Designing a minibinder against the copper chaperone PCu(A)C

A histidine with several methionines nearby marks this site on PCu(A)C, a copper chaperone from Alphaproteobacteria.

The target sequence is: MSTVSRYGALALALLFIAPTAWAQDYTQGDLKIVRPWARETARMARAGGAFMTIENTGGAPDRLLKAASPVAARTEVHTVIQDGDVMRMREVPAIDLAPKAKVELKPGGYHVMLMELKAPLKAGDRFPLTLTFEKAGTITVDISVEKLSGTAPDHGKMKH

The starting design, an 85-residue helical minibinder, is: SALLDFLPEEDRKELKQILIMIAIESVKLAKTNSEKNVNEIIDEEIDFIMDDLKEKYKSEKAEELANKFRDKYIKKIKEYVEENQ

Modelled complex:
């Protein structure tokens, strides 16, 4: 009698089609790179941000020295600096990775800034980002491009 | 602002950072682009973010606040560009 069982089969088929592209964890020596992602950009945007968590599971310090990607002409490592009541973004020469530390590259803090993008970043896309560490060396991770996730820093006034 | 107060803490922090990034990029674009072209880019980037917030929250309140504050953020960014040229 009922057509309800027919709809149940259709729901299962839709679940099998669901996208499986989600950020992966990467390991380089004692460093674990967790959930590398970037925000989708508007069509005419020329800059974007990439984010991740870097865990140093080892007993020795390390440093993130630089990042690069073919999707941008220039890539910089940046931080947000509080200067009195104002916030500023500034390139840094390295990010320190103390032993046993979790260092977040997140909106409002450390991040990778992609400059002079060759094309907009679209949600669902993936692109390579090569990270160079002082001790652990070089690794390329895939960045997952995502829609707005909704984390903005409390100190992120427009002027700074 | 009422839009920032409406948003969860994580979205509020990210919106603030995105607005700062747009402002900094727009100053750089103004060095090599006309004021009209930079203003069109600012409009498009703000519209993109407001549309993304409307899609995420799917409510009349979110739509009302995003539409209400669209022009405020556009104006603030354009003023920032003028001040930093």
């Amino acid at each position: 009698m009922s057509t309800v069982s027919r709809y149940g089969a259709l729901a299962l088929a839709l679940l099998f089609i669901a996208p499986t592209a989600w950020a992966q964890d990467y390991t380089q020596g004692d460093l674990k790179i967790v959930r590398p992602w970037a925000r989708e950009t508007a069509r005419m945007a020329r800059a974007g941000g990439a984010f991740m968590t870097i865990e140093n599971t080892g007993g020795a310090p390390d440093r993130l020295l630089k990042a690069a990607s073919p999707v941008a002409a220039r890539t910089e490592v940046h931080t947000v600096i509080q200067d009195g009541d104002v916030m500023r973004m500034r390139e840094v020469p390295a990010i320190d990775l103390a032993p046993k530390a979790k260092v977040e590259l997140k909106p409002g803090g450390y991040h990778v800034m992609l400059m002079e993008l060759k094309a907009p970043l679209k949600a669902g896309d993936r692109f390579p980002l090569t990270l160079t560490f002082e001790k652990a060396g070089t690794i390329t991770v895939d960045i997952s491009v995502e829609k707005l996730s909704g984390t903005a820093p409390d100190h992120g006034k427009m002027k700074h | 602002s009422a839009l920032l107060d409406f948003l969860p803490e994580e979205d509020r922090k990210e919106l603030k950072q995105i607005l700062i990034m747009i402002a900094i990029e727009s100053v750089k674009l103004a060095k090599t682009n006309s004021e009209k072209n930079v203003n069109e880019i600012i409009d498009e980037e703000i519209d993109f973010i407001m549309d993304d917030l409307k899609e995420k929250y799917k409510s009349e309140k979110a739509e009302e606040l995003a539409n209400k504050f669209r022009d405020k953020y556009i104006k603030k960014i354009k003023e920032y560009v003028e001040e930093n040229q």

All structures and changes in binding here are computed, and none has been checked by measurement. Each variant is made from the best design so far, called the parent. Edited positions belong to the binder, and the residues they touch belong to the target.

The starting design has no reliable pose. What does I to R at position 20, in helix 2, do?

Prediction: The variant scores below the parent and is dropped. Its pose is also uncertain, so contacts cannot explain why.

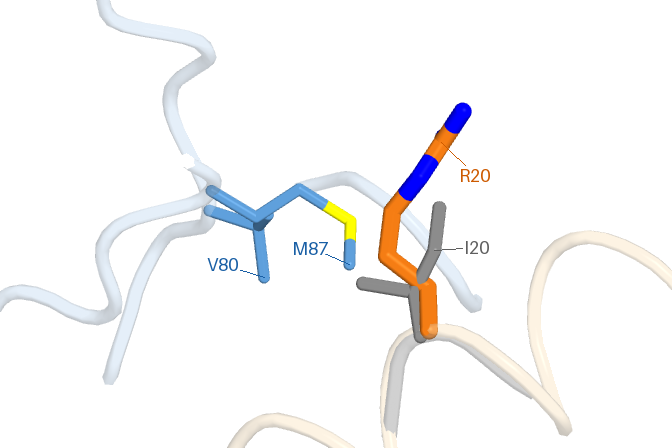
I to R at position 20 near target V80 and M87, with the old binder overlaid on the new pose, old side chain gray, new orange and target blue. Only one of the repeated predictions is pictured each time, with dashes for its possible hydrogen bonds; the description keeps to bonds found in a majority of the models.

What about I to F at position 24 with E to F at position 25, both in helix 2 and without defined partners?

Prediction: The effect is strongly positive, and this becomes the parent. A clear pose appears, with F24 against target H78, M89 and M113, and F25 against R46, A47, M115 and E116. Aromatic rings plausibly suit this methionine-rich surface, though neither edit can be credited alone.

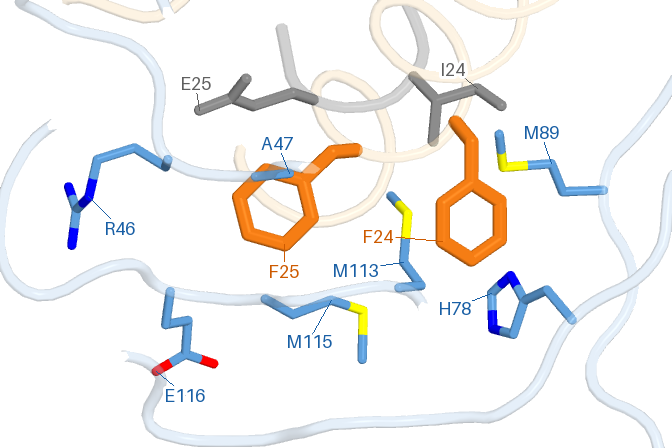
I to F at position 24 and E to F at position 25, with target R46, H78, M89, M113 and M115.

In helix 3, binder E44 lies along target A42, R43 and M44, hydrogen bonding to the M44 backbone, while E45 touches A45. What follows from E to I at position 44 with E to S at position 45?

Prediction: The variant scores far below the parent. The pose becomes uncertain, suggesting that one or both glutamates help hold this target loop.

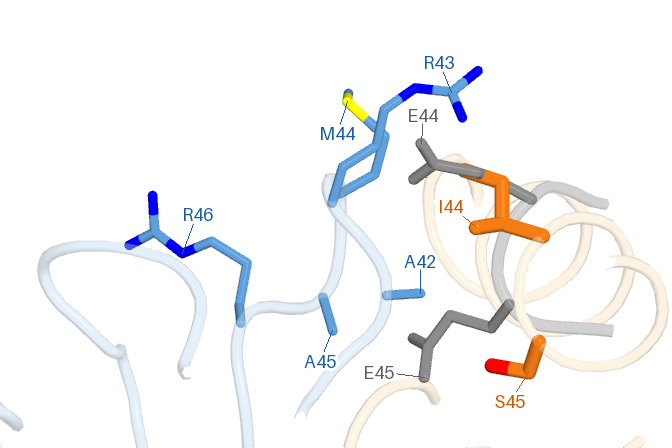
E to I at position 44 and E to S at position 45, beside target A42 through R46.

Binder N37, in helix 3, only grazes target M44. Does N to E at position 37 matter?

Prediction: The edit is advantageous and is kept. E37 has no stable partner, so the effect may be indirect: binder Q17 trades hydrogen bonds with target G108 and H111 for one with R39, and binder I41 reaches R46.

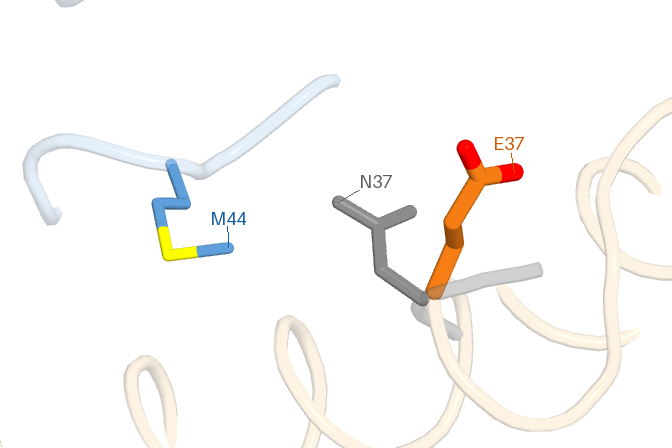
N to E at position 37, with target M44.

Binder I20 rests on target M87, R88 and M89, while T32 has no regular contact. How does I to Q at position 20 with T to K at position 32 fare?

Prediction: The pair is very damaging. Q20 merely brushes M87, and K32 forms a salt bridge with target E116 but sits near the positive R74. Lost packing or repulsion could be responsible in this pose.

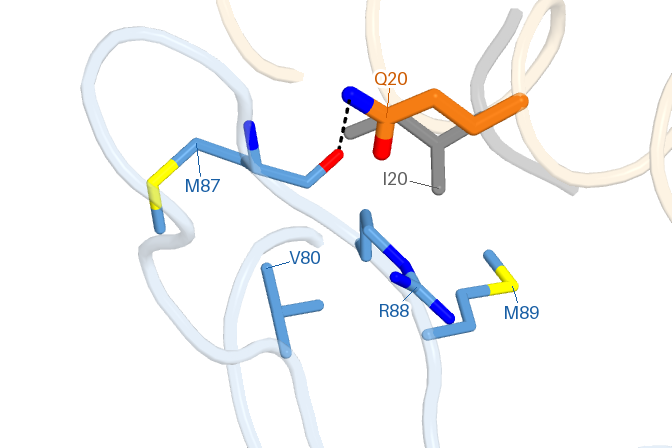
I to Q at position 20, with target M87, R88 and M89.

In helix 2, binder K28 touches target M115 near the like-charged R74, and L29 touches R46. What comes of K to Y at position 28 with L to D at position 29?

Prediction: The variant scores above the parent and replaces it. The pose shifts, Y28 covers target A47, M113 and M115, and D29 hydrogen bonds to the backbone of R46 and A47. Binder E14 leaves target R39 for L148 and S149. Relieved repulsion, broader packing and the new hydrogen bonds may all contribute.

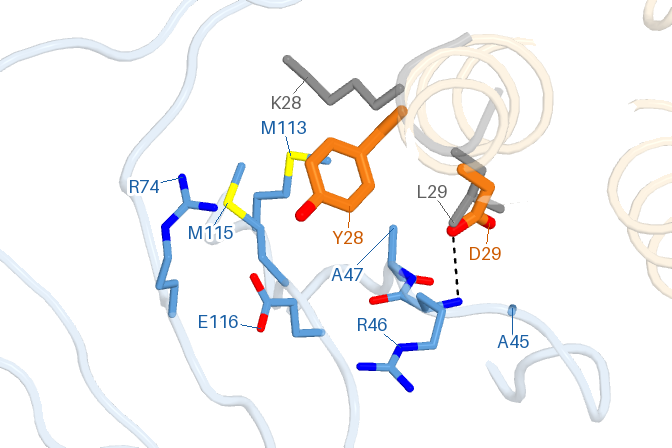
K to Y at position 28 and L to D at position 29, overlaid on the new pose, with target R46, A47, R74, M113 and M115.

Binder I20 now lacks a stable partner, as does K68 in helix 4. What happens with I to Q at position 20 and K to E at position 68?

Prediction: The edits are tolerated, leaving the parent in place. Q20 touches target M87 and E68 stays free. Apparently neither position has much to lose in this pose.

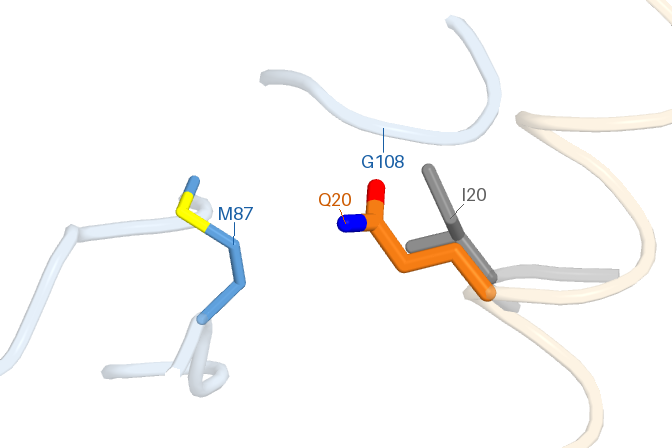
I to Q at position 20, with target M87 and G108.

Binder E45 contacts target T41 and hydrogen bonds to the A42 backbone, while N84 skims V86 and R88. What about E to F at position 45 with N to L at position 84?

Prediction: The effect is negative. F45 touches target T41, A42, A45 and L148, and L84 stays marginal. The ring cannot keep the backbone bond, and binder E14 loses its bonds to S149, which may outweigh the added packing.

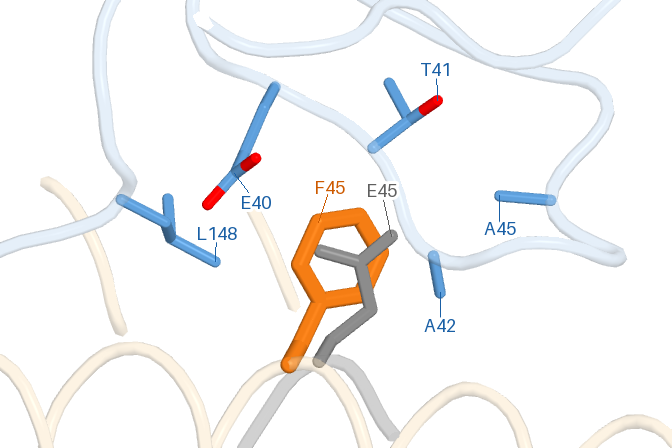
E to F at position 45, with target T41, A42, A45 and L148.

Binder E14 and L53 both lean on target L148, and E14 hydrogen bonds to S149. Where do E to L at position 14 and L to I at position 53 lead?

Prediction: The variant scores about level, and the parent stays. L14 meets target W37 and L148, while I53 loosens from L148. New hydrophobic contact perhaps offsets the lost hydrogen bonds.

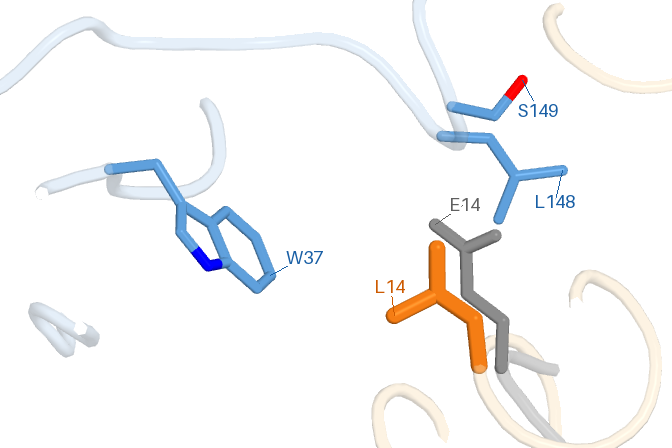
E to L at position 14, with target W37, L148 and S149.

Binder M21, in helix 2, sits against target P107 and H111. What does M to F at position 21 bring?

Prediction: This single edit is highly damaging. F21 contacts target G49, F51, M89 and H111 and leaves P107. The contacts alone do not explain the cost, but a rigid ring may fit poorly where flexible methionine adapts.

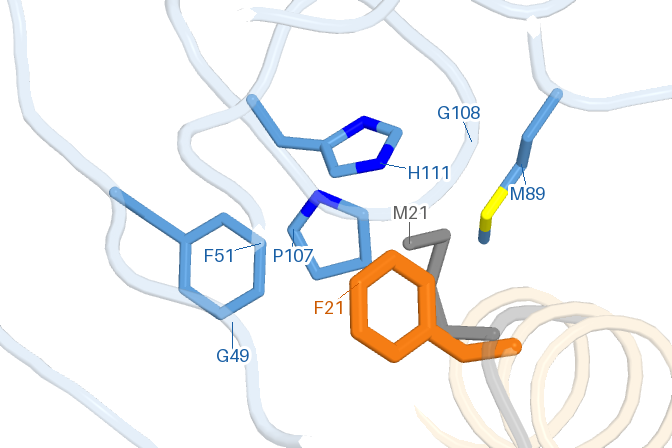
M to F at position 21, with target F51, M89, P107 and H111.

Binder Y28 covers target A47, M113 and M115, and N84 grazes V86 and R88. How does Y to I at position 28 with N to Y at position 84 compare?

Prediction: The pair is tolerated but not adopted. I28 keeps those partners and adds M89, while Y84 settles on V86 and R88. Position 28 may need hydrophobic bulk more than a ring, although Y84 could be compensating.

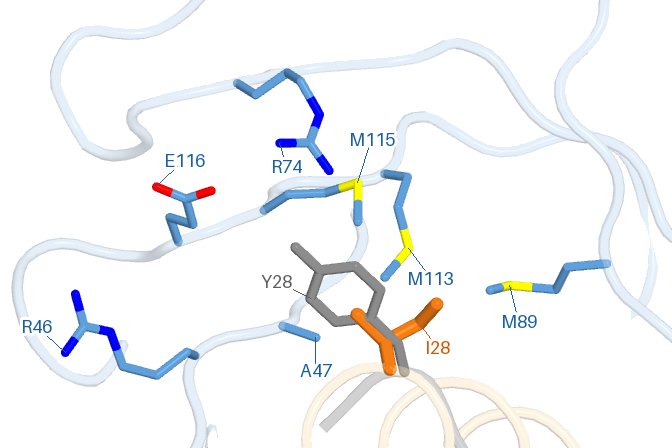
Y to I at position 28, with target A47, M89, M113 and M115.

With binder I20 still unengaged, what does I to Q at position 20 do alone?

Prediction: The effect is neutral, and the parent stands. Q20 lightly brushes target M87 and G108, consistent with a position now at the interface's edge.

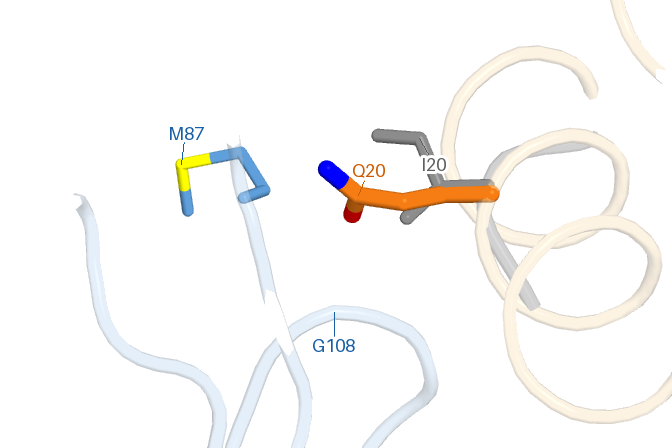
I to Q at position 20, beside target M87 and G108.

Binder D29 bonds to the backbone of target R46 and A47, and the loop residue N33 skims M44 and R46. What about D to Q at position 29 with N to P at position 33?

Prediction: The variant scores far below the parent. Q29 keeps the R46 bond but not the A47 bond, P33 has no stable contact, and binder E14 leaves S149. Lost bonds or a loop constrained by proline could be the cause.

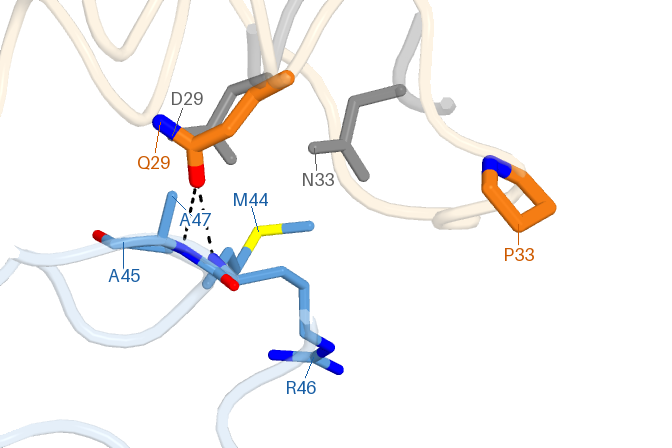
D to Q at position 29 and N to P at position 33, with target M44 through A47.

Binder F24 lies on target V80, M87, R88 and M89, and E44 touches A42 and bonds to the R43 backbone. What follows from F to L at position 24 with E to L at position 44?

Prediction: The effect is strongly negative. L24 keeps the same partners, but L44 retains only A42. The missing hydrogen bond is a likely cause, though the smaller L24 may also pack less well.

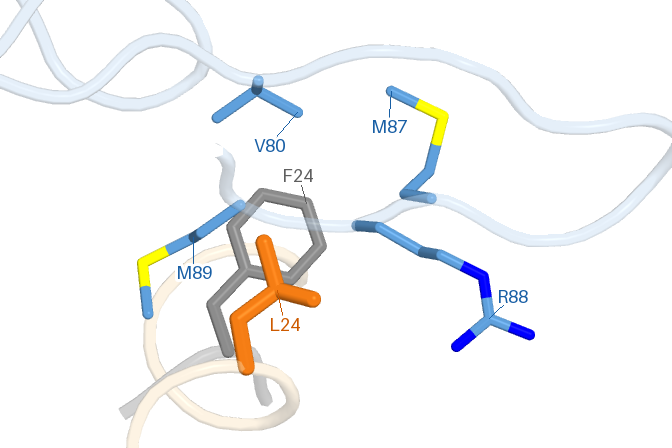
F to L at position 24, with target V80, M87, R88 and M89.

Return to binder Y28, resting on target A47, M113 and M115. How does Y to S at position 28 fare?

Prediction: The edit is damaging. S28 hardly reaches those residues. Taken with the isoleucine variant, this suggests that the patch needs a sizeable hydrophobic side chain.

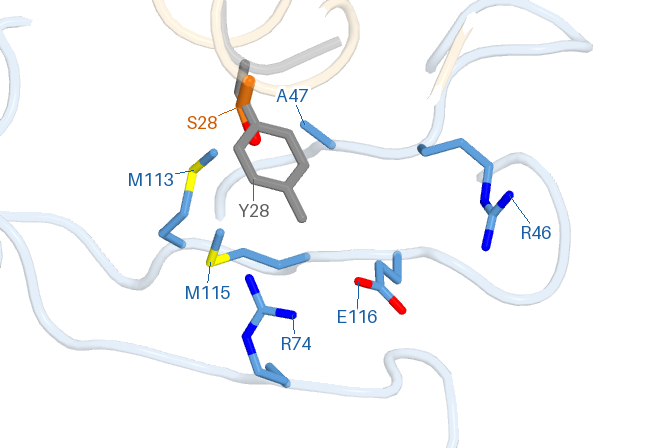
Y to S at position 28, with target A47, M113 and M115.

Binder T32, at the end of helix 2, has no regular partner. What does T to K at position 32 do alone?

Prediction: It is tolerated but not carried forward. K32 touches target R46 and forms a salt bridge with E116. Such a bridge may gain little because water already solvates both charges well.

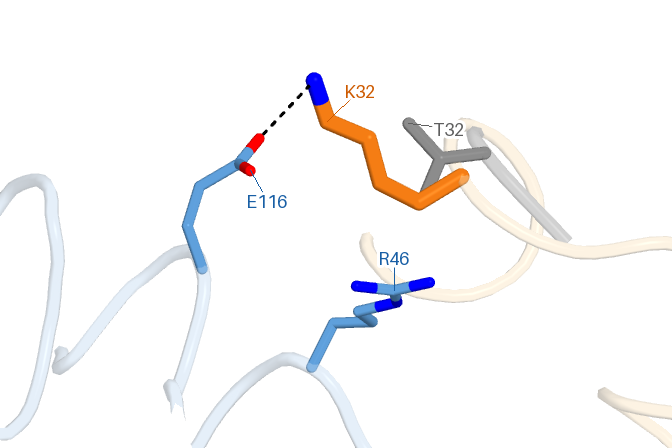
T to K at position 32, with target R46 and E116.

Binder E45 bonds to the target A42 backbone. Binder D52, though near target E40, forms a salt bridge with K147 and bonds to the L148 backbone. What comes of E to Y at position 45 with D to F at position 52?

Prediction: The variant scores far below the parent. Y45 touches A42, and F52 touches L148 and S149, but those polar links vanish. Aromatic packing seems a poor substitute.

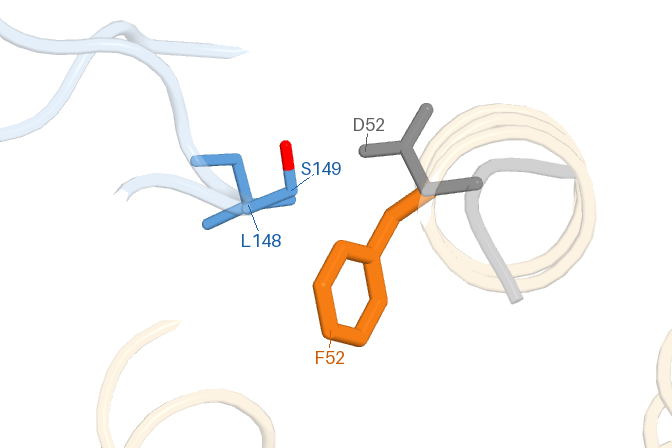
D to F at position 52, overlaid on the new pose, with target L148 and S149.

Binder D29 holds target R46 and A47, and D52 holds K147 and L148. What happens with D to E at position 29 and D to K at position 52?

Prediction: The pair is severely damaging. The pose shifts, and E29 keeps its backbone bonds, while K52 loses the salt bridge and backbone bond. Charge reversal near target K147 is the likelier cause, though it is not tested alone.

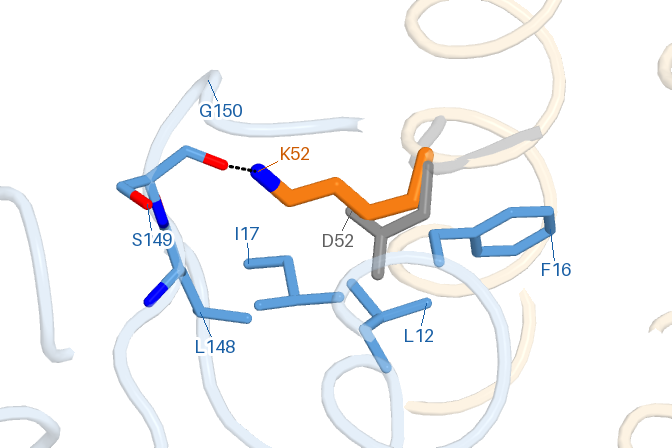
D to K at position 52, overlaid on the new pose, with target L148, S149 and G150.

The best design carries F24, F25, Y28, D29 and E37, and is predicted to score far above the start: SALLDFLPEEDRKELKQILIMIAFFSVYDAKTNSEKEVNEIIDEEIDFIMDDLKEKYKSEKAEELANKFRDKYIKKIKEYVEENQ

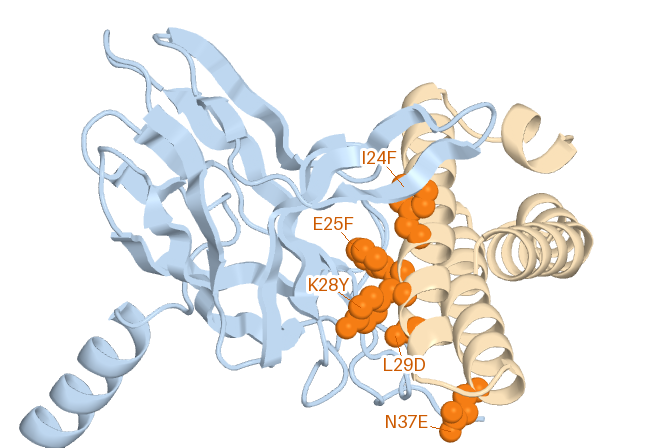
The final complex, with the target pale blue, the binder pale orange and side chains that differ from the start as orange spheres.

What does this target want? The predictions favor a hydrophobic face on binder helix 2 against the target's methionine-rich strands. That means aromatic rings at position 24, facing V80, M87 and M89, and at position 25, facing A47 through G49, H111 and M113. It also means hydrophobic bulk at position 28 and flexible methionine at position 21.

Around that core, they favor acidic side chains that accept hydrogen bonds from the target's backbone: binder D29 with R46 and A47, E44 with R43, E45 with A42, and D52 with L148, alongside its salt bridge to K147. The evidence for these comes from paired edits. Glutamate is also favored at position 37, for unclear reasons, while positions 14, 20 and 32 allow some change in the final pose. The predictions argue against phenylalanine at position 21, serine at position 28, a positive charge at position 52, and trading the acidic anchors of helix 3 for hydrophobic contact.